The starting design is an 84-residue minibinder that rests three strands and neighbouring loops against a largely β-stranded face of its target, a twin-arginine translocation signal domain-containing protein from Natrinema. All structures and binding effects described here are computed, and none has been measured.

Target sequence: MDRRGFLTTIGCSSVLGFSGCSMSGKNKQVKTTHRHIKSSSVWNGISSDVSQTIFVPDVVLKNSHANIHTTIDISGPENMDLKPKKTTVMLIIDNIVDRWNREWDGSNQQSGTLAAELDGGGTVSIVSQTTFASGGSVDTTRYEELTPSSG

Starting design: MSELQKRVRELLVKYSDDLAKKYKLAPKIDFEEAEVKKVLFSILDDGEKWLILIKKKNGEYVPFFIKADSELGKEIKKVVEEFQ

Structure prediction before any mutation:
């Protein structure tokens, strides 16, 4: 059973099509409409029944500065003792422009914010690698097209 | 694709059986029909890696973290250095 690519349903709940009121000048905060295209995972030394999901619950764009809120979920079959160790999340435009790291503490989610300069929006990739106590890893990519609301 | 990206795709084709085995890809990825989107150097806690993002023919994006000290990683470095 392929557990990749379920962000479309969550993308609806995180729809970023709420247009902020356009303010005069360039110093405004607007929500960016984005379209989740696809995500996929690659497993190295760990069962493909392990699921990593990249959530983007919020994107805030202000004066070409974007803050992209991300949450990483790790799950698997109820009889599997998942021991995630560390997650590294990277924001990629032309290069890796920001990242965050989290050591896992027994929760099933880790969150952070990625920041970038986006002149009028653009295409970004979010890549997450989670390593496990076993030495294995799951690597996941979420591809986003970010479009500022017109105003 | 850039010439650098085409060269890296040739390396992914060359190493496709090794990649399929390491990442347990079934079916094996047809790298000849894929687009290399990014070739990036990254430093992780367990060492230096090349992050290779590809787009498969079906539109799916796939990340590969390739150890910089692996045979493939060393060949990627040589290609990248030709374009610096």
């Amino acid at each position: 059973m392929d557990r990749r690519g379920f962000l479309t349903t969550i993308g609806c709940s995180s729809v970023l099509g709420f247009s902020g009121c356009s303010m005069s000048g360039k110093n405004k905060q607007v929500k960016t409409t984005h379209r989740h295209i696809k995500s996929s995972s690659v497993w190295n030394g760990i069962s493909s029944d392990v699921s990593q999901t990249i959530f983007v619950p919020d994107v805030v764009l202000k004066n070409s500065h974007a803050n992209i809120h991300t949450t990483i979920d790790i799950s698997g079959p109820e009889n599997m003792d998942l021991k995630p160790k560390k997650t590294t999340v990277m924001l990629i435009i032309d290069n890796i422009v920001d990242r965050w790291n989290r050591e896992w503490d027994g929760s099933n989610q880790q969150s952070g914010t990625l920041a970038a300069e986006l002149d009028g929006g653009g295409t970004v990739s979010i890549v997450s690698q989670t390593t496990f106590a076993s030495g294995g890893s799951v690597d996941t990519t979420r591809y986003e097209e970010l479009t500022p609301s017109s105003g | 694709m850039s010439e650098l990206q085409k060269r890296v795709r040739e390396l992914l084709v060359k190493y496709s059986d090794d990649l399929a085995k390491k990442y347990k890809l079934a079916p094996k990825i047809d790298f000849e029909e894929a687009e290399v989107k990014k070739v990036l150097f990254s430093i992780l806690d367990d060492g230096e890696k090349w992050l290779i993002l590809i787009k498969k023919k079906n539109g799916e994006y796939v990340p590969f973290f390739i150890k910089a000290d692996s045979e493939l990683g060393k060949e990627i470095k040589k290609v990248v250095e030709e374009f610096q």

The binder's first strand sets L40 against target I92 and N95, while L51 and L53 of the second meet target V127. Along the third, Y61 lies by target Y143, P63 against D139 to T141, and F65 across M90, V127, Q129 and D139. From the loops, binder Y23 reaches target V42 and N44, and binder D45 forms a salt bridge with target K86. Each candidate is made from, and compared with, the best design so far, called the parent.

The first candidate combines Y23F and Y61F and is predicted to enhance binding. Both replacements remove a hydroxyl and keep the ring. F23 still covers target V42 and N44, while F61 retains Y143 and backbone hydrogen bonding to S40 and adds I37. Binder L44 also comes to rest on target M90. The hydroxyls appear dispensable, although the gain cannot be assigned to either replacement alone. Both are carried forward.

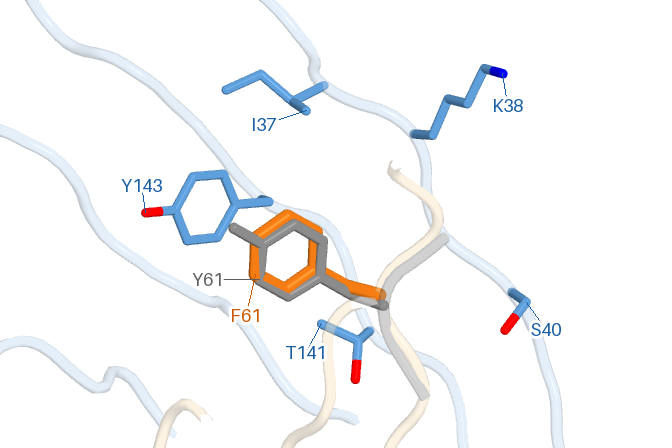
Y61F near target I37, S40 and Y143, with the old side chain gray, the new one orange and target residues blue, as in all the close-ups. Throughout, dashed lines are the polar contacts of just the one model drawn; a bond that most other predictions lack is treated as absent in the text.

With F61H installed, the design is expected to be a far superior binder, and it becomes the parent. The histidine, on the third strand, keeps target Y143 but gives up I37 and the hydrogen bonding to S40. A smaller, more polar ring may suit this partly polar site, but the contacts do not explain the gain.

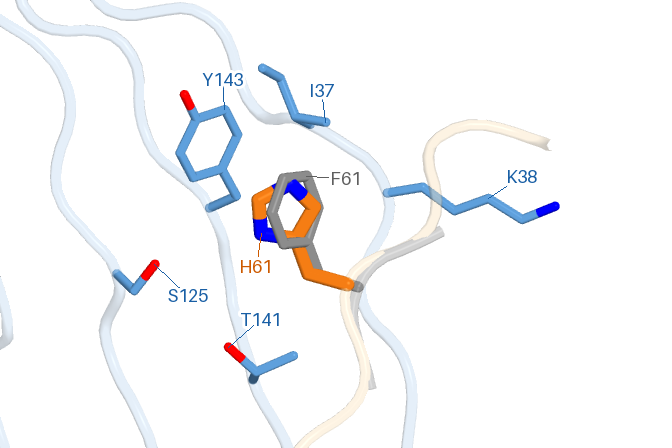
F61H near target I37, T141 and Y143.

L40H with F65Y brings a steep decline in predicted affinity, and the binder can no longer be placed reliably. In the parent, L40 lies against target I92, N95 and I96, and F65 covers M90, V127, Q129 and D139. Each replacement brings polar atoms to a partly hydrophobic patch, where burying them could be costly.

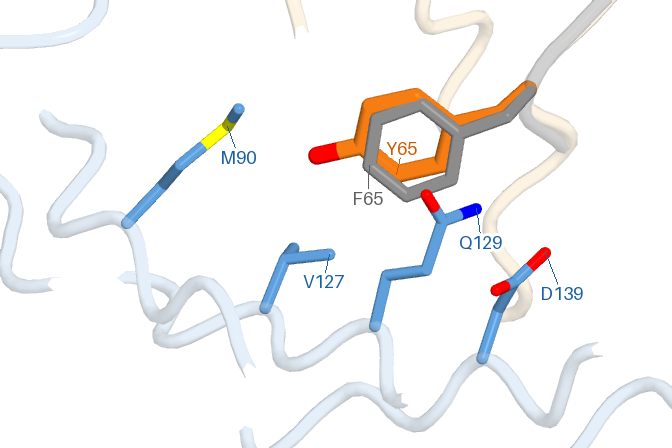
F65Y, laid onto the parent's pose, with target M90, V127, Q129 and D139.

Judged against the parent, F41H with F65W confers greatly diminished binding in the model, again without a dependable pose. Binder F41, on the first strand, only grazes target I96, whereas F65 is closely engaged. Tryptophan may be too bulky for that site, though histidine at 41 could also disturb the binder itself.

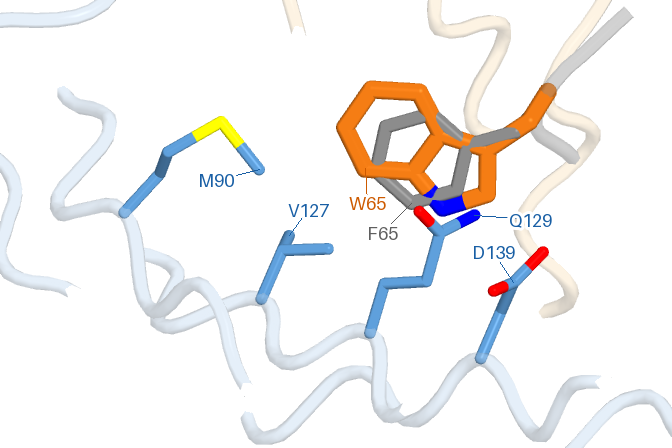
F65W with target M90, V127, Q129 and D139.

With F41L and F65M, the predicted affinity falls. L41 brushes target I96 just as phenylalanine does, but M65 keeps only D139, losing M90, V127 and Q129. The contacts thus point to position 65, where a flexible chain seems a poor substitute for a flat ring, although the two replacements are not separated.

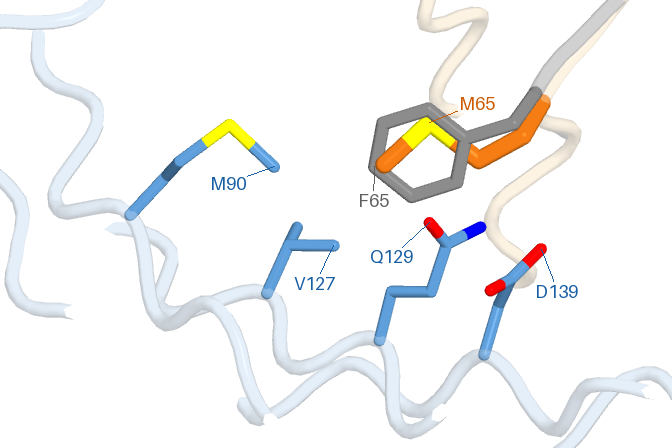
F65M with target M90, V127, Q129 and D139.

L25F is predicted to leave binding essentially unchanged and is not retained. The larger loop residue turns a glancing contact with target V42 into a firm one, and binder K24 gains a backbone hydrogen bond with target W43, while binder E60 leaves target S40. These shifts may offset one another or simply matter little.

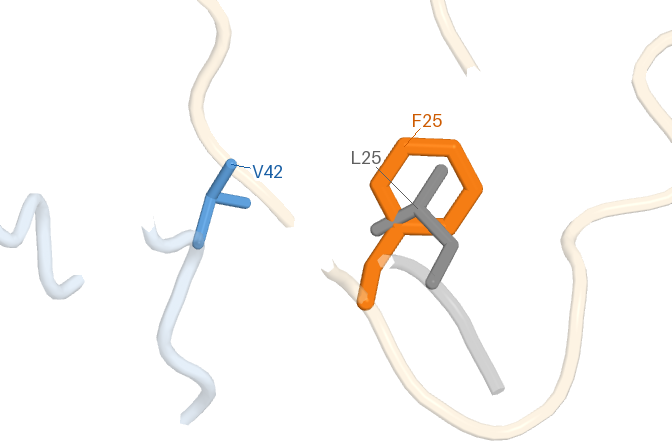
L25F beside target V42.

With L25A and D46E installed, the design is expected to be a superior binder, and both replacements pass into the parent. A25 lightly touches target S41, V42 and W43, and E46, longer than the aspartate that has no steady partner, just reaches Q129 and T131. Binder H61 gains target T141, and binder L40 loses N95. The backbone bond between binder K24 and target W43 forms too, but since it also accompanies the neutral L25F, it is unlikely to be the whole explanation.

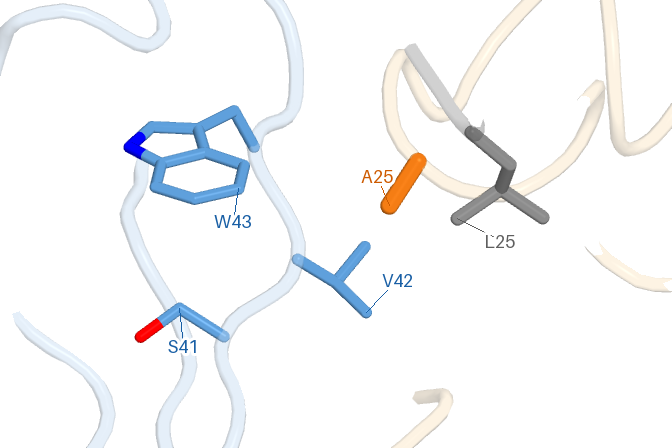
L25A beside target S41, V42 and W43.

For D45R, the prediction is a sharp decline from the parent, with no trustworthy pose. The loop aspartate pairs with target K86, despite lying near the like charge of E103. Arginine removes that salt bridge and brings a positive charge toward the lysine, which is the likely cause of the loss.

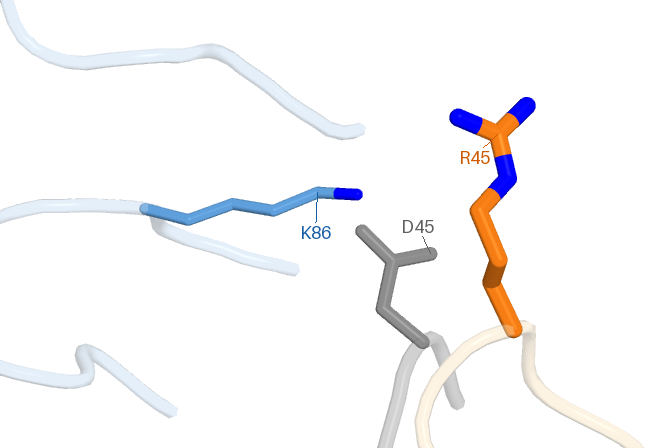
D45R, laid onto the parent's pose, with target K86.

Relative to the parent, E60G with F64W confers much weaker predicted binding. On the third strand, E60 rests on target S40 and F64 on V42; glycine merely skims target K38 and S40, and tryptophan finds no steady partner. The binder also loses its K24 bond to target W43 and its L53 contact with V127, though L40 regains N95. Glycine may loosen the strand, and the larger ring may not fit beside V42.

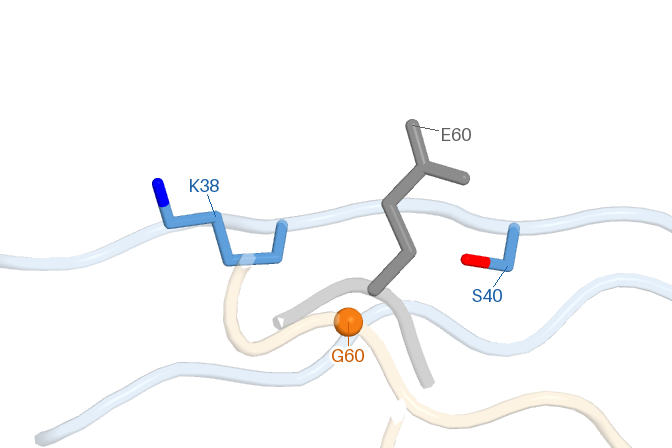
E60G near target K38 and S40.

With G59W and P63M, the modelled affinity falls steeply and the binder's placement becomes uncertain. In the parent's third strand, G59 just touches target K38, and P63 fits against D139, T140 and T141. Both replacements add bulk close to the target and change the backbone's preferred angles, so either could be responsible.

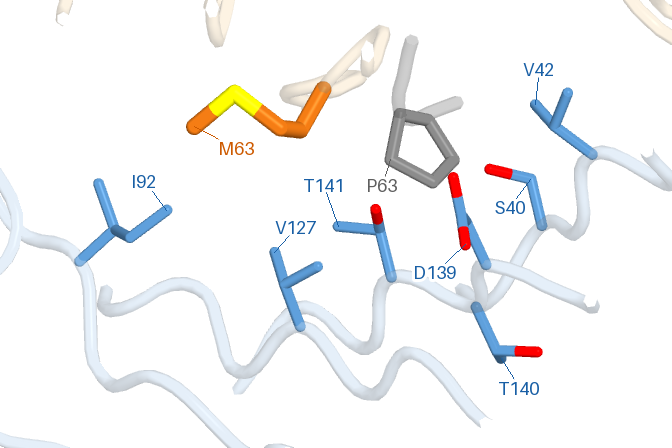
P63M among target V127, D139, T140 and T141.

P63A with F65M is predicted to reduce binding greatly. A63 trades the proline's fit along target D139 to T141 for contact with V127 and a backbone hydrogen bond to T141, while M65 holds only M90. Binder L53 and H61 lose target V127 and T141, respectively. New contacts, including a hydrogen bond from binder S42 to target R99, apparently cannot make up for the thinner packing of the third strand.

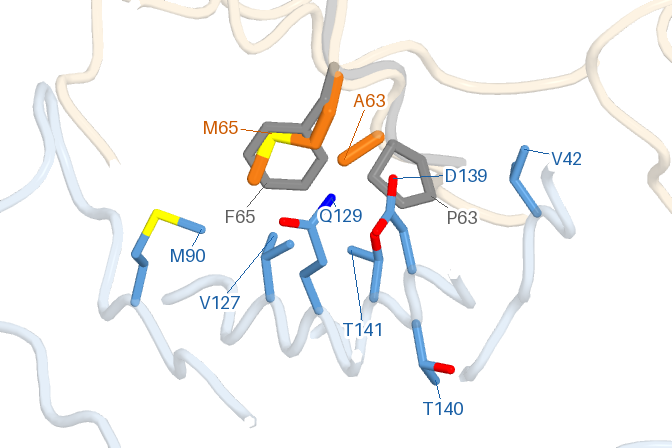
P63A and F65M with target M90, V127, Q129 and D139 to T141.

Carrying A25P and L51V, the candidate is expected to be a far inferior binder. P25 presses on target W43 and S48, where alanine makes only light contacts around V42. On the second strand, the shorter V51 loses target V127 and scarcely reaches M90. Lost hydrophobic cover is a plausible cause, as is a loop constrained by proline.

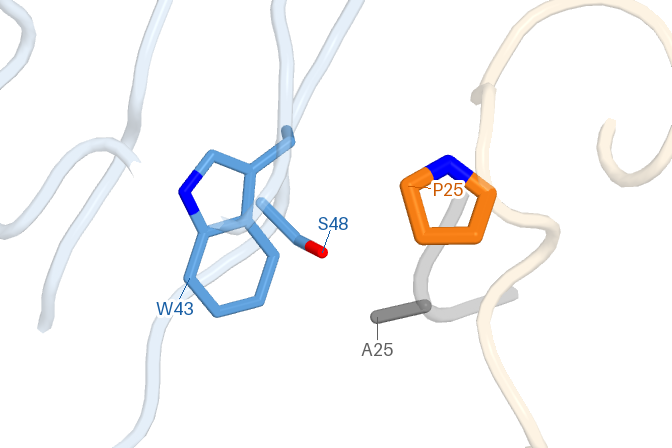
A25P with target W43 and S48, the old binder laid onto the new pose.

F65V alone produces a large decline in predicted affinity. Valine keeps target D139 but no longer reaches M90, V127 or Q129. Binder L51 picks up M90 and hydrogen bonds appear elsewhere, while H61 loses target T141. This replacement isolates position 65 and suggests that hydrophobicity is not enough without the breadth of the phenyl ring.

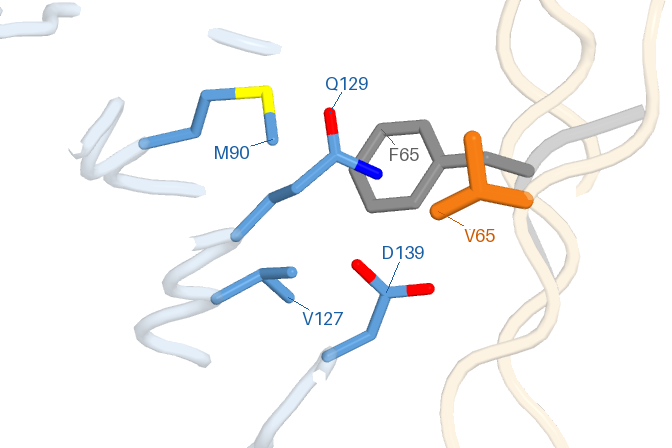
F65V with target M90, V127, Q129 and D139.

Compared with the parent, F23E with D45E confers greatly diminished binding in the model. E45 preserves the salt bridge to target K86 and remains near E103. E23 keeps target V42 but loses N44, and the adjacent bond from binder K24 to target W43 disappears. Placing a charge against valine looks the likelier problem, although a cost from the longer acid at 45 cannot be excluded.

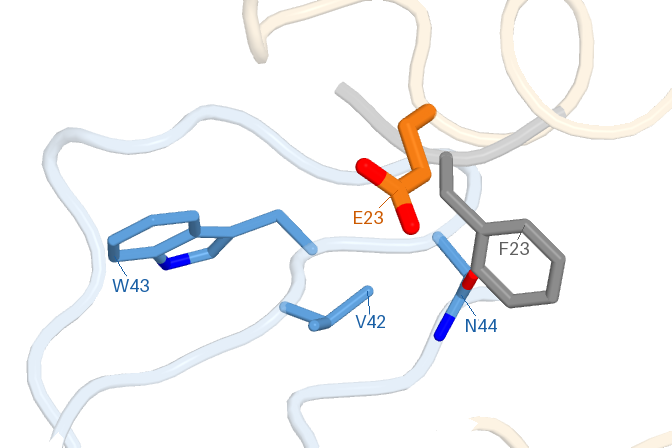
F23E beside target V42, W43 and N44.

With L44P and E46M, the predicted affinity drops sharply, and no reliable pose emerges. In this binder loop, L44 covers target T88 and M90, and E46 sits at the edge of Q129 and T131. Proline shortens the hydrophobic side chain and may bend the backbone beside D45, while methionine removes a charge facing polar residues.

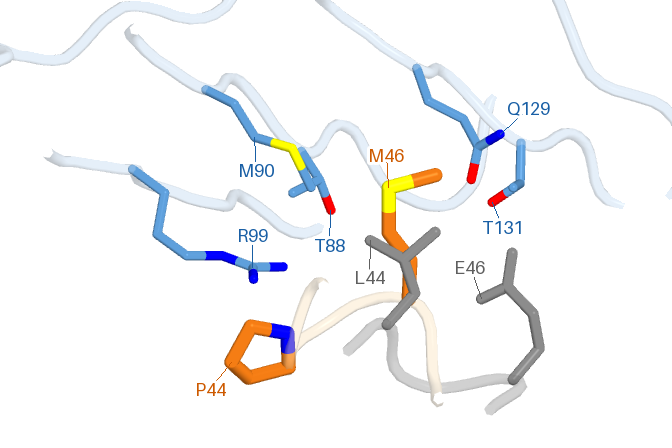
L44P and E46M, laid onto the parent's pose, with target T88, M90, Q129 and T131.

K38E with H61Y is predicted to weaken binding severely, leaving the complex poorly defined. In the parent, binder K38 on the first strand bonds to the backbone of target I93 and pairs with D94, so glutamate would replace attraction with repulsion. H61Y also returns a larger ring to the site by target T141 and Y143, and the two effects cannot be separated.

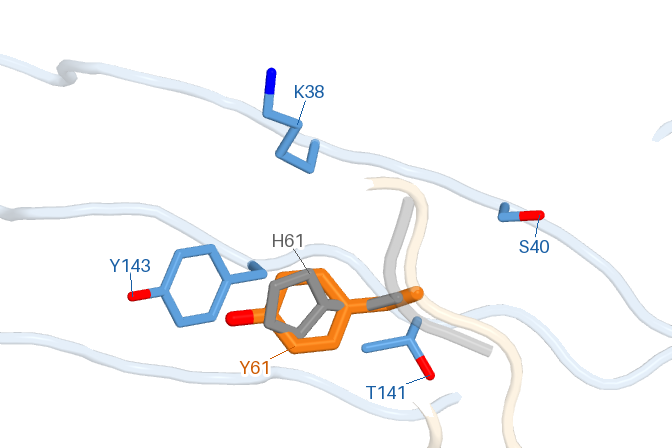
H61Y, laid onto the parent's pose, with target S40, T141 and Y143.

With E46S and L51M installed, the design is expected to be a much poorer binder. S46 retains only a faint contact with target Q129. M51 keeps V127 and extends to I92 and I96, but the pose shifts and binder P63 loses target T141. The longer side chain may gain its contacts by displacing the rest of the interface.

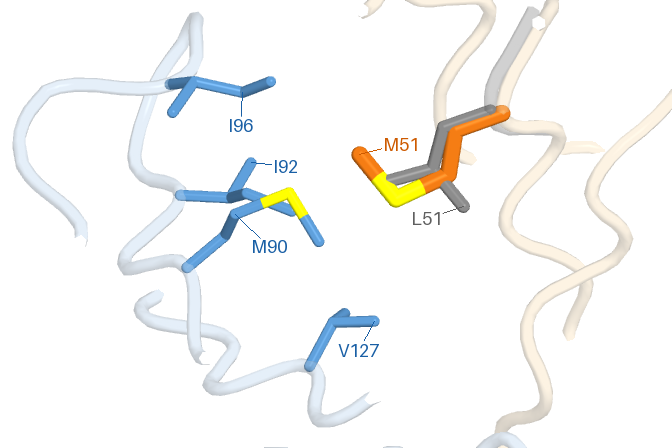
L51M among target M90, I92, I96 and V127.

S42P with E46R marks a large predicted decline from the parent. P42 sits more firmly than serine on target M90 and I96, but R46 loses the glutamate's light contacts with Q129 and T131, and binder L51 leaves target V127. Proline lacks a backbone NH and may distort the first strand; the charge reversal at 46 could contribute as well.

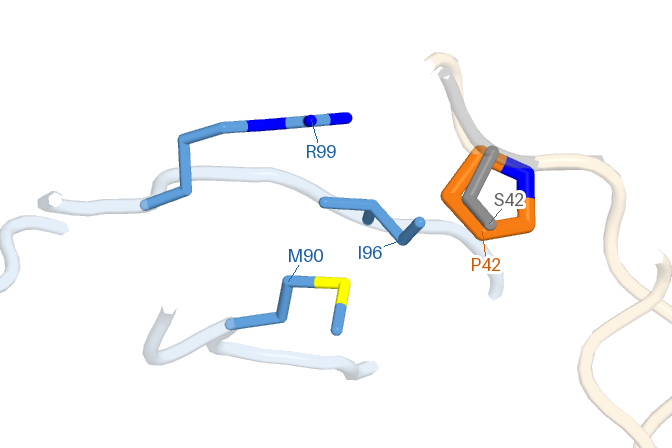
S42P near target M90, I96 and R99.

Judged against the parent, H61Y with P63A confers diminished predicted binding. Y61 keeps target Y143 and forms a backbone hydrogen bond to S40 but loses T141. A63 again leaves the proline's site for V127, with a backbone bond to T141. Binder L51 and L53 both lose target V127, L51 moving to I92, so the added hydrogen bonds seem to come at the expense of packing.

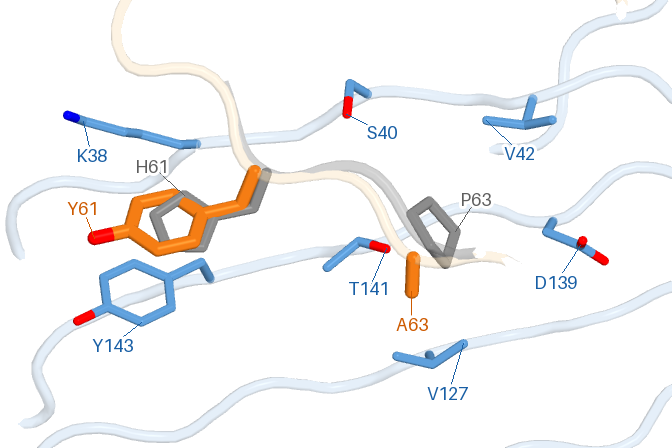
P63A and H61Y with target S40, V127, T141 and Y143.

The best design overall is therefore the candidate that introduces L25A and D46E, differing from the start by Y23F, L25A, D46E and Y61H. It is predicted to bind far better than the starting design, with a confidently modelled interface.

Final design: MSELQKRVRELLVKYSDDLAKKFKAAPKIDFEEAEVKKVLFSILDEGEKWLILIKKKNGEHVPFFIKADSELGKEIKKVVEEFQ

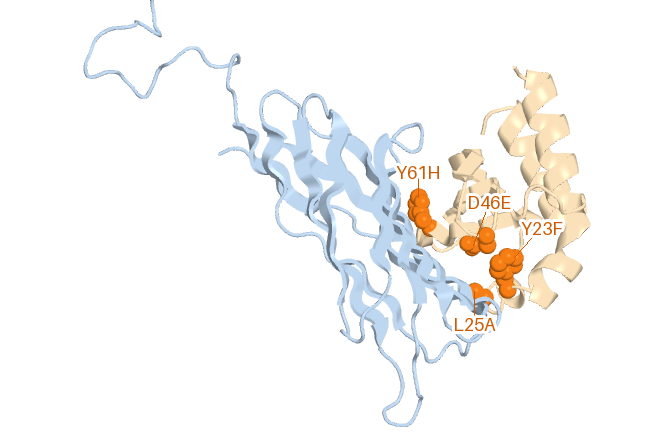
The final complex, with the target pale blue, the binder pale orange and side chains that differ from the start as orange spheres.

For this target, the predictions favor a hydrophobic centre with matched charges at its edges. The clearest preferences, each supported by a single replacement, are phenylalanine at binder position 65 over target M90 and V127, an acid at 45 facing target K86, and histidine at 61 beside target Y143. Evidence from paired replacements is less direct, but supports keeping the binder's leucines at 40, 44 and 51 on the surface formed by target M90, I92, I96 and V127, proline at 63 against D139 to T141, and lysine at 38 near D94. It also supports phenylalanines at 23 and 64 beside target V42, and alanine at 25 together with glutamate at 46.

The predictions disfavor reversing the charges that form salt bridges, changing the size or polarity of the ring at 65, and introducing proline at 25, 42 or 44, though each proline is tested only alongside another replacement. Added contacts are a poor guide in themselves, since several candidates gain them while losing the established packing, and with it predicted affinity.